# Substitutions in a minibinder against a Eubacteriales helix-turn-helix regulator

The target was a helix-turn-helix transcriptional regulator from Eubacteriales.

Target sequence: MAKNKRKVFSVNITDKLGERMKSARESRGYTREQLSERSGVSERYIVAIENEGSIPKIPVLNDLLRGLALSANFIFYPEQDIDDPQLDHLIRLYYACDVRDRKVIIDVANSLIDNRESQN

Starting binder sequence: SSEELAREILEKYSPEIVRPLVEMYAEQILDGPYDEPDVEDVRALVEVMRRNGETELSPVVQRALERIQ

Here is the predicted structure of the unmutated complex.
Amino acid sequence: MAKNKRKVFSVNITDKLGERMKSARESRGYTREQLSERSGVSERYIVAIENEGSIPKIPVLNDLLRGLALSANFIFYPEQDIDDPQLDHLIRLYYACDVRDRKVIIDVANSLIDNRESQN
Amino acid sequence: SSEELAREILEKYSPEIVRPLVEMYAEQILDGPYDEPDVEDVRALVEVMRRNGETELSPVVQRALERIQ
């Protein structure tokens, strides 16, 4: 089980990219032709990425994300697309803090997670 | 250039995204034929990792860098 962990992980990331790009495009209501126009990426290349396992070059990935108006975080961590007003508030508080206080917030969050793991 | 691409990646990608990206692109280098844009992608991501304070590279990334030299 453990010795196959890396291989499964690599396949999941590759498969997830194309599937997630397609899902993001569809959730925005764009056809491939419309995304092609917005991103400058050919429709054929979009098909290859979404359906055929092609991994786009980074400049192409950047163009696609710009065309979708999405951050890279959405591709790898789609669970962060949660409608949670308390999270939105935390984000606003974080950006209102200076660099030192942002570190304090992160340190507290880490400490809370560490304590829960030691109790379990 | 890989320098210009690295600056763009630093602006748009958080450090936790860069690590899985460099692994994915390195594996692609090792698994089959690659071209110069593939080389530029890997080198830009490694430079970003270095700027993010991550100086130790996984064996997969190290092998990919050796192959593209």
């Amino acid at each position: 089980m453990a010795k196959n962990k890396r291989k499964v992980f690599s396949v999941n990331i590759t498969d997830k990219l194309g599937e997630r790009m397609k899902s993001a495009r569809e959730s925005r209501g764009y056809t491939r032709e419309q995304l092609s126009e917005r991103s400058g990426v050919s429709e054929r290349y979009i098909v290859a990425i979404e359906n055929e396992g092609s991994i786009p070059k980074i400049p192409v990935l950047n163009d696609l994300l710009r065309g979708l108006a999405l951050s890279a975080n959405f591709i790898f961590y789609p669970e962060q697309d949660i409608d949670d007003p308390q999270l939105d508030h935390l984000i606003r508080l974080y950006y209102a803090c200076d660099v030192r206080d942002r570190k304090v917030i992160i340190d507290v969050a880490n400490s809370l997670i560490d304590n829960r793991e030691s109790q379990n | 250039s890989s320098e210009e691409l690295a600056r763009e990646i630093l602006e748009k990608y958080s450090p936790e995204i860069v690590r899985p990206l460099v692994e994915m692109y390195a594996e692609q280098i090792l698994d089959g034929p690659y071209d110069e844009p593939d080389v530029e992608d890997v080198r830009a991501l490694v430079e970003v990792m270095r700027r993010n304070g991550e100086t130790e590279l996984s064996p997969v990334v190290q092998r990919a860098l050796e192959r593209i030299q």

Nothing here was measured: the structures and effects on binding were computed, and are at best plausible estimates.

## I17→F + Y25→D + Q28→Y + D41→W

With I17→F + Y25→D + Q28→Y + D41→W, predicted affinity fell far below that of the starting design, which remained the parent. Binder Y25 had lain against target I55 and I58 and hydrogen-bonded to the backbone of target P56, while binder D41 had bonded to the backbone of target I58. The mutant could not be placed reliably. Putting a charge beside the isoleucines and a bulky ring at a backbone bond were both plausible causes.

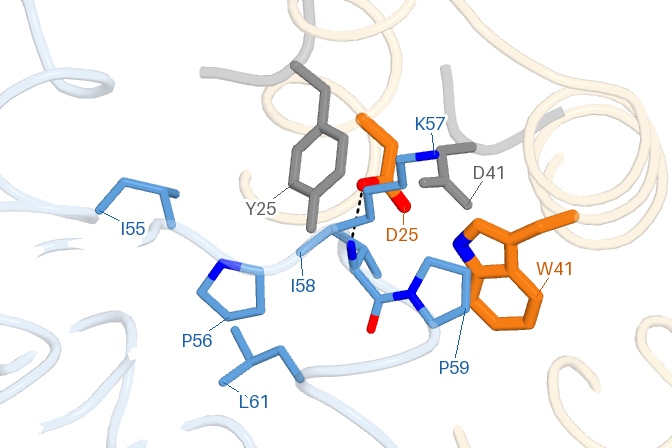
Y25→D and D41→W near target I55, P56, K57 and I58, with old side chains gray, new ones orange and target residues blue. In every panel, a dashed line is a polar contact in that particular model; the description keeps to bonds found in a majority of the models.

## K12→Y + I17→L + D41→Y + L45→A

The combination K12→Y + I17→L + D41→Y + L45→A was predicted to be deleterious and was dropped. Binder L17 kept the isoleucine's partners and added target A72, but Y41 gave up the backbone hydrogen bond and A45 no longer reached target I58. The binder shifted, so that its L5 also left I58, although its Y25 gained a bond to that residue's backbone. Thinner nonpolar cover around target I58 may have outweighed the gains.

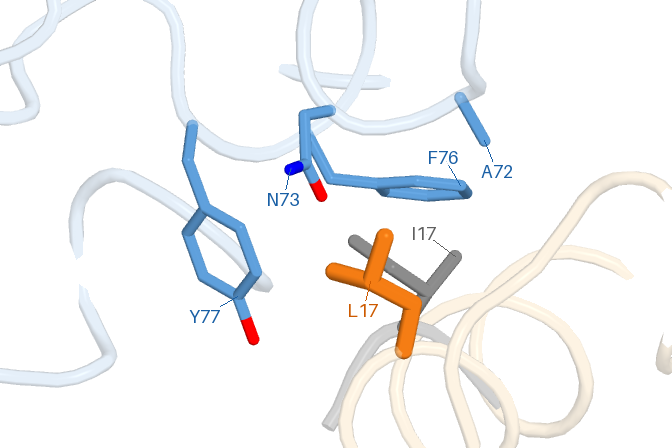
I17→L among target A72, N73, F76 and Y77.

## E16→D + E27→R

Predicted affinity rose with E16→D + E27→R, and this mutant became the parent. Binder D16 rested against target Y77 as the longer glutamate had. Binder E27 had only grazed target R6 and S10, and R27 made no lasting contact. Elsewhere, binder D38 added close packing to its salt bridge with target K57. These small differences did not clearly explain the gain.

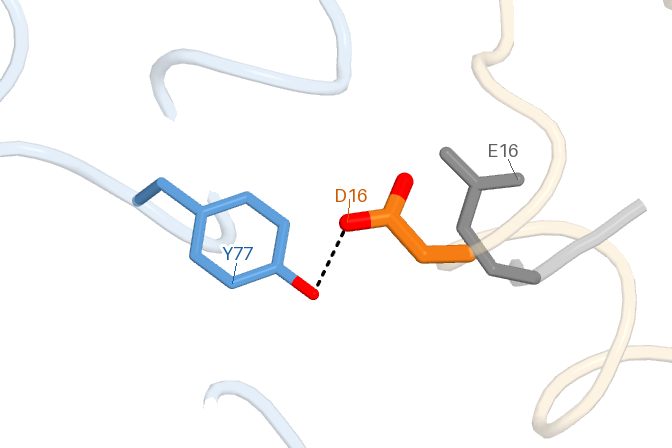
E16→D beside target Y77.

## S14→T + M24→N

For S14→T + M24→N, predicted affinity was much lower, and the parent was kept. Binder M24 had fitted against target I13, T14 and I55, whereas S14 had only brushed target N73. No dependable complex emerged. Asparagine, shorter and more polar than methionine, probably suited that largely nonpolar patch poorly, though branching at loop position 14 could also have mattered.

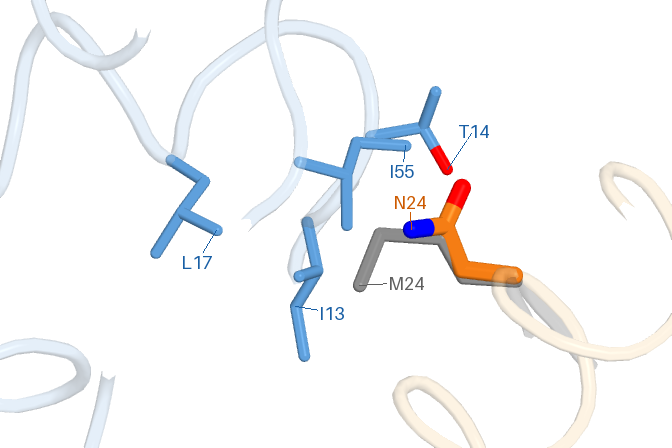
M24→N, overlaid on the parent's pose, with target I13, T14, L17 and I55.

## L21→F + Y25→A

L21→F + Y25→A was predicted to be strongly deleterious and was not retained. Alanine removed both the ring that had covered target I55 and I58 and the hydroxyl that had bonded to the backbone of target P56. Binder L21 had made only marginal contact with target I13. A larger ring there evidently did not rescue the mutant, whose position on the target was uncertain.

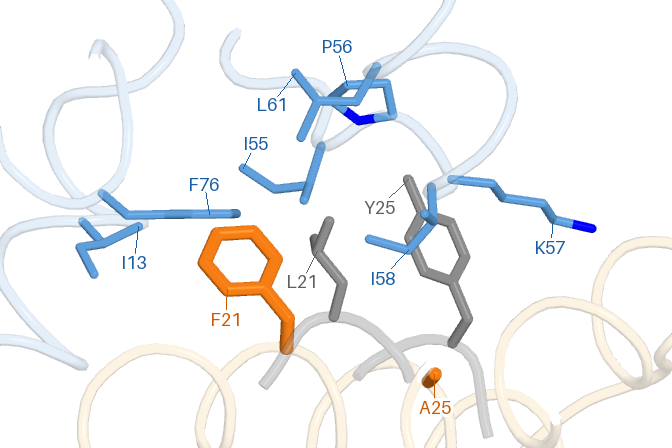
L21→F and Y25→A with target I13, I55, P56, I58 and F76.

## L5→I + Y13→Q + I17→A + Q28→M

Predicted affinity fell steeply with L5→I + Y13→Q + I17→A + Q28→M, so the parent stood. Binder Y13 had touched target L61, N62 and A72 and hydrogen-bonded to N62; Q13 offered only a bond to the backbone of target A72. Binder A17 lost target N73, F76 and Y77, and I5 lost target P59. The binder moved, bringing its P20 and M24 onto target F76 but breaking the bond from its E8 to target N62. The smaller side chains at 13 and 17 likely left this surface underfilled.

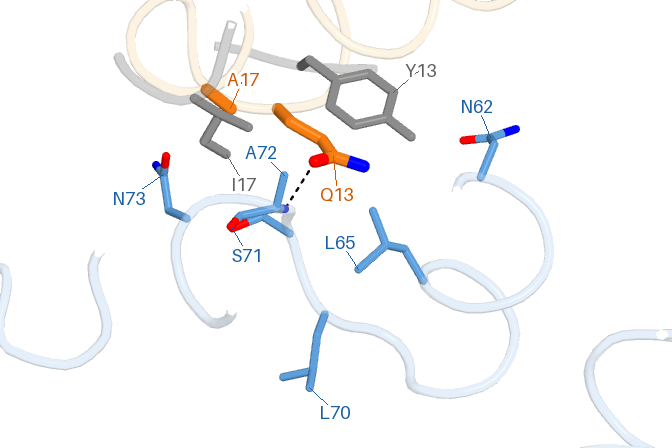
Y13→Q and I17→A near target N62, L65, A72 and N73, with the parent overlaid on the new pose.

## I9→R + L21→R

The I9→R + L21→R mutant had far lower predicted affinity and was discarded. Binder I9 had leaned on target I58, and L21 had sat at the edge of target I13. No trustworthy arrangement was found for the arginines. Burying charge is costly, so either could have disrupted the nonpolar interface or the packing of the binder's own helices.

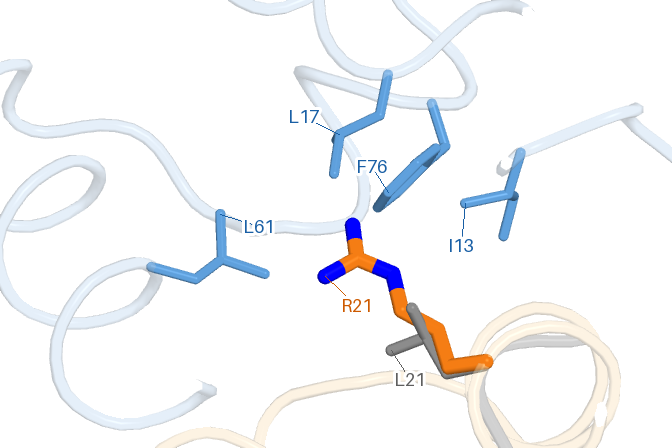
L21→R, superimposed on the parent's pose, with target I13, L17, L61 and F76.

## E8→I + K12→V + Y25→K + L45→F

A large fall in predicted affinity followed E8→I + K12→V + Y25→K + L45→F, leaving the parent in place. The binding mode was unresolved, so only the old contacts offered clues. Isoleucine could not reproduce the hydrogen bond from binder E8 to target N62. Lysine put a flexible, charged chain where binder Y25 had met target I55 and I58, and F45 may have crowded the latter.

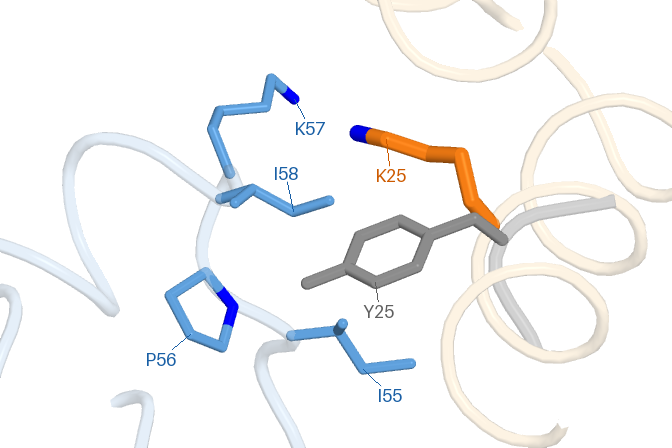
Y25→K, overlaid on the parent's pose, beside target I55, P56, K57 and I58.

## D16→E + D38→E

D16→E + D38→E lowered predicted affinity sharply and was set aside. Both substitutions preserved charge, yet the mutant had no well-defined placement. Binder E16 had already been compatible with target Y77 in the starting design, which cast more suspicion on position 38. An extra methylene there might have misaligned the salt bridge to target K57, although this substitution was not tested alone.

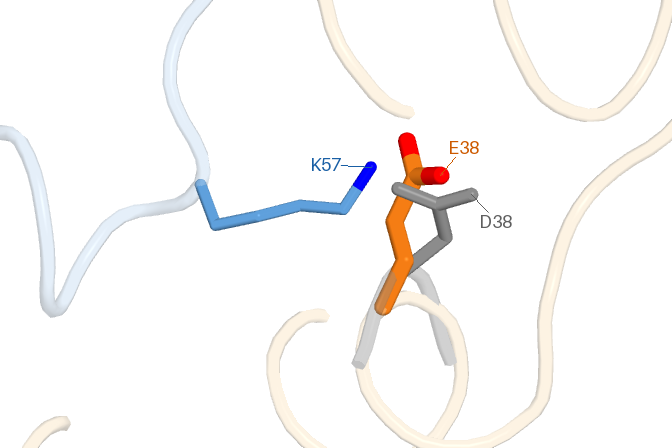
D38→E, set on the parent's pose, next to target K57.

## S14→V + D41→S

S14→V + D41→S was predicted to be highly deleterious, and the parent was unchanged. Binder D41 had nestled against target K57 and I58 and bonded to the I58 backbone. Serine, shorter and uncharged, may have been unable to do the same, while valine removed a loop hydroxyl near target N73. The modelled complex was too uncertain to distinguish these explanations.

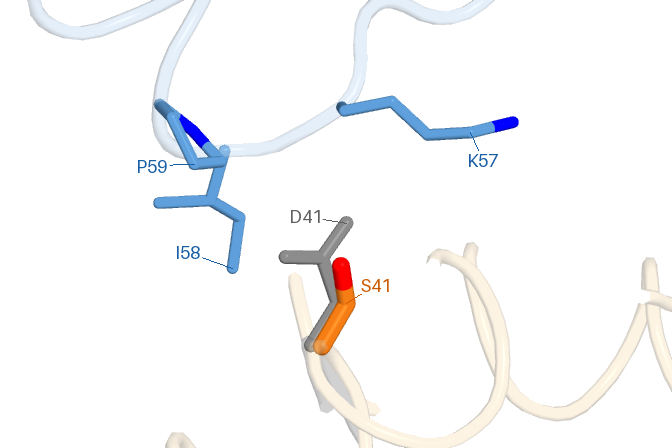
D41→S, overlaid on the parent's pose, with target K57, I58 and P59.

## E8→D + D16→N

The pair E8→D + D16→N was predicted to be roughly neutral and was not carried forward. Binder D8 preserved the hydrogen bond to target N62 despite its shorter reach. Binder N16 stayed against target Y77, adding a backbone hydrogen bond with it and a contact with target I91. Binder Y13 and P15 also reached target L65 and Y95, respectively. The extra contacts brought no evident advantage.

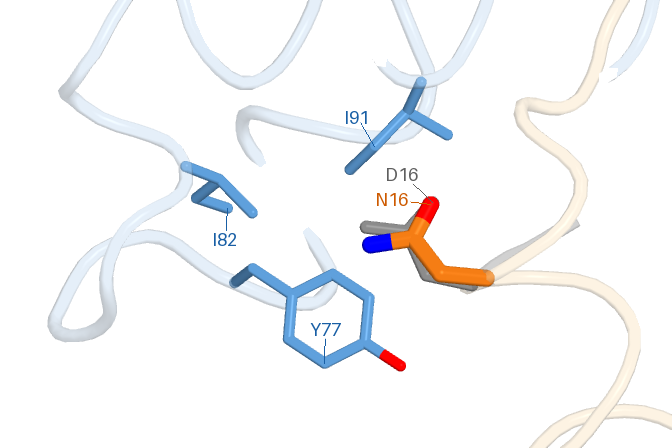
D16→N near target Y77, I82 and I91, with the parent superimposed on the new pose.

## S14→L + D41→F

Predicted affinity was far lower for S14→L + D41→F, which was dropped. Phenylalanine has no side-chain acceptor to replace the bond from binder D41 to the target I58 backbone, and leucine added nonpolar bulk near target N73. The mutant found no convincing fit. As with S14→V + D41→S, either position could have been responsible.

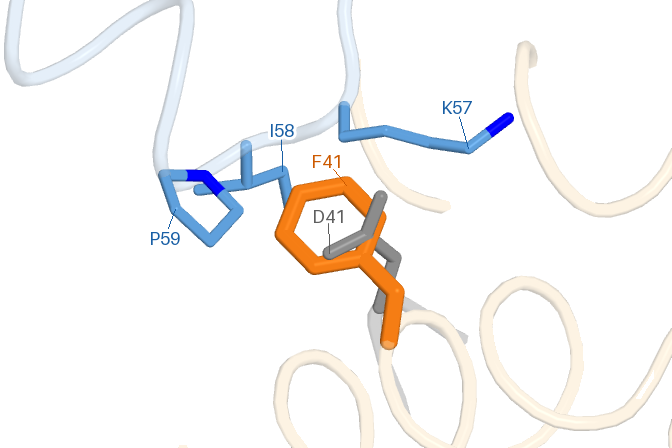
D41→F, placed on the parent's pose, beside target K57, I58 and P59.

## Y13→F + I17→M + P20→S + D41→N

With Y13→F + I17→M + P20→S + D41→N, predicted affinity fell, and the parent was retained. Binder M17 kept the isoleucine's partners, S20 reached target F76 and the backbone of target V11, and F13 gained target L65 and F76. However, target N62 lost its hydrogen bonds from binder positions 8 and 13. Binder N41 still bonded to the target I58 backbone, but neither it nor P37 lay against target K57. Looser engagement of target N62 and K57 plausibly cost more than the new contacts supplied.

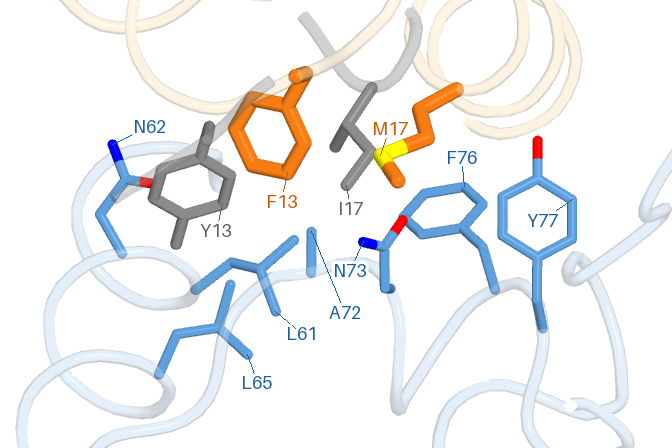
Y13→F and I17→M among target L61, N62, L65, A72, F76 and Y77.

## E8→N + D41→Y

E8→N + D41→Y caused a steep fall in predicted affinity and was not kept. Binder E8 had hydrogen-bonded to target N62, and D41 to the target I58 backbone. The new contacts could not be assigned with confidence. Asparagine can still form hydrogen bonds and position 8 had tolerated a shorter side chain, so tyrosine, which had forfeited the backbone bond earlier, seemed the likelier cause.

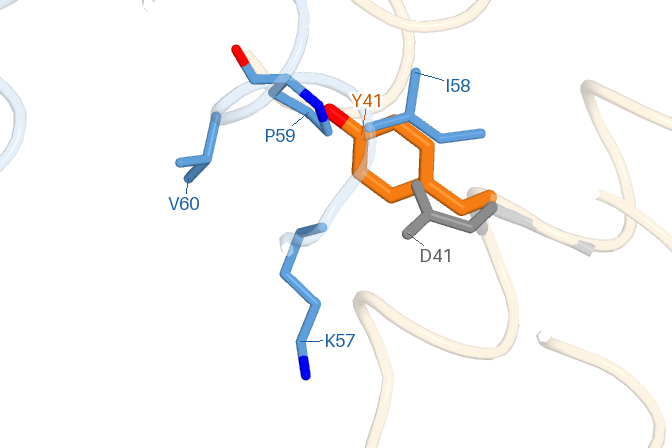
D41→Y, overlaid on the parent's pose, with target K57, I58, P59 and V60.

## Y13→I + M24→Q + P37→Q + D38→Q

The set Y13→I + M24→Q + P37→Q + D38→Q was predicted to be severely deleterious and was discarded. It removed the binder's tyrosine hydroxyl at target N62, made the side chain facing target I13 and I55 polar, and replaced both a proline and a salt-bridging aspartate at target K57. With several patches altered and no reliable complex, the loss could not be traced to one substitution.

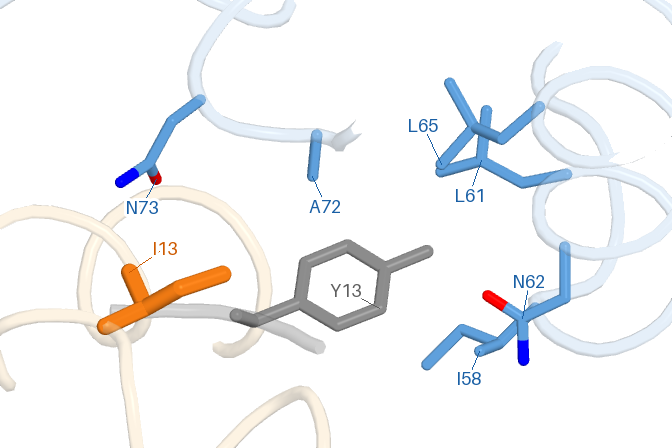
Y13→I, superimposed on the parent's pose, near target L61, N62, L65 and A72.

## S1→G + D16→E + R19→V + Q28→I

Predicted affinity was lower after S1→G + D16→E + R19→V + Q28→I, so the parent stayed. Binder positions 1 and 19 made no persistent contact before or after, E16 still met target Y77, and I28 still met target I55. The contacts did not account for the decline. A preference for aspartate over glutamate at 16 matched the earlier results, but had not been isolated.

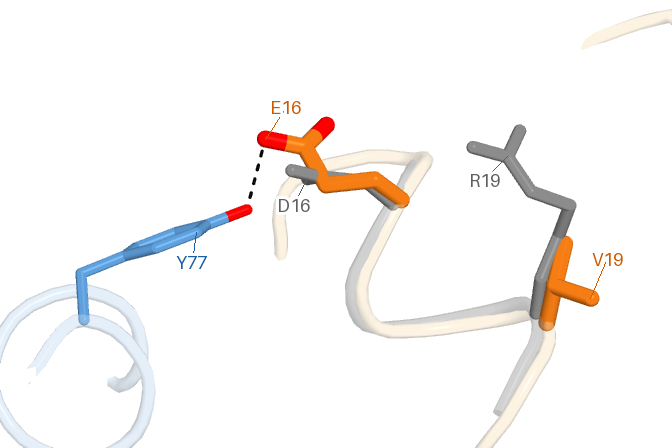
D16→E and R19→V, shown with target Y77.

## E4→A + K12→L + P20→M + E54→V

Predicted affinity rose greatly with E4→A + K12→L + P20→M + E54→V, and all four substitutions passed into the new parent. Binder K12 had only skimmed target A72, whereas L12 settled against target N62 and R66. Binder P20 had grazed target I13, whereas M20 lay on target F76 and Y77. Binder E8 also drew against target N62 and R66, though near the like charge of target D63, and D38 packed less closely with target K57.

Methionine's flexible, sulfur-containing chain suits aromatic surfaces, and removing lysine may have eased repulsion from target R66. Binder A4 and V54 stayed clear of the target, but indirect contributions could not be excluded.

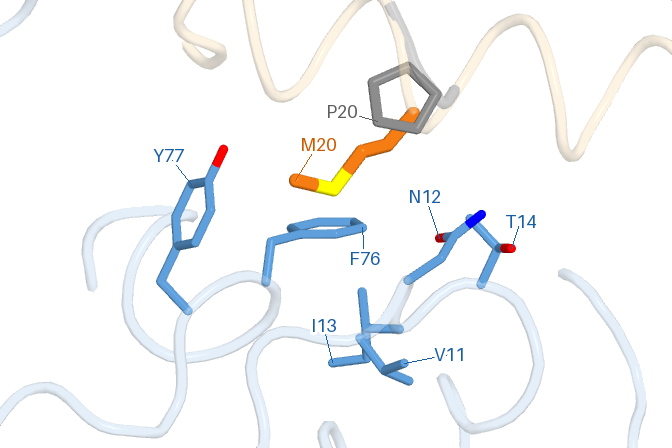
P20→M with target I13, T14, F76 and Y77.

## L12→T + D16→V + D35→W + D41→V

Against the new parent, L12→T + D16→V + D35→W + D41→V gave much lower predicted affinity and was dropped. Tryptophan removed the charge that had paired binder D35 with target K57, valine could not bond to the target I58 backbone, and threonine offered target N62 and R66 less surface than leucine. Any of these might explain why no credible binding mode appeared.

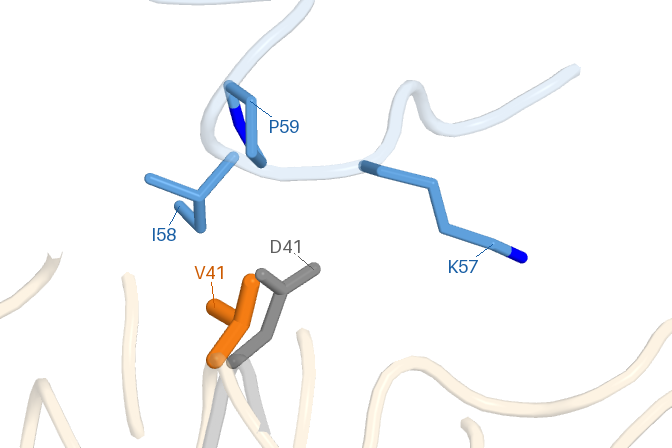
D41→V, overlaid on the parent's pose, beside target K57, I58 and P59.

## The final design and what the target wants

The best design carried E4→A + K12→L + E16→D + P20→M + E27→R + E54→V. Its predicted affinity was far higher than that of the starting design, and its interface was modelled with confidence.

Final binder sequence: SSEALAREILELYSPDIVRMLVEMYARQILDGPYDEPDVEDVRALVEVMRRNGVTELSPVVQRALERIQ

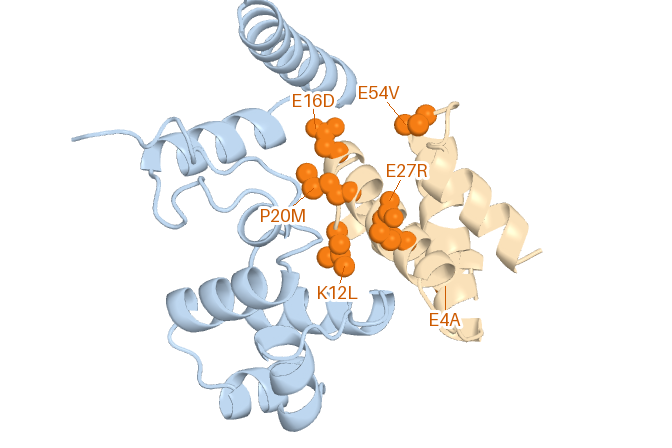
The whole final complex, with the target pale blue, the binder pale orange and side chains that differ from the start as orange spheres.

The predictions favored a binder that surrounded target I58 with nonpolar side chains, here L5, I9, L21 and L45, along with Y25, which also bonded to the target P56 backbone. Beside this cluster they favored short acids: binder D35 and D38 paired with target K57, and D41 bonded to the target I58 backbone. Every mutant that replaced Y25 or D41 had lower predicted affinity, though each carried other substitutions too.

Around target N62 and R66, the favored binder offered a hydrogen-bonding tyrosine at 13, leucine at 12, and acids at 8 and 11 that formed salt bridges with the arginine. Target F76 and Y77 were best served by sizeable hydrophobic side chains, binder I17 and M20, while binder M24 and Q28 covered target T14 and I55, respectively.

The predictions disfavored combinations that put charged or polar residues at binder positions 9, 21 or 24, reduced 17, 25 or 45 to alanine, enlarged S14, removed the Y13 hydroxyl, or altered the aspartates around target K57. The largest predicted gain came with these residues intact and with hydrophobic side chains at positions that had previously only just reached the target.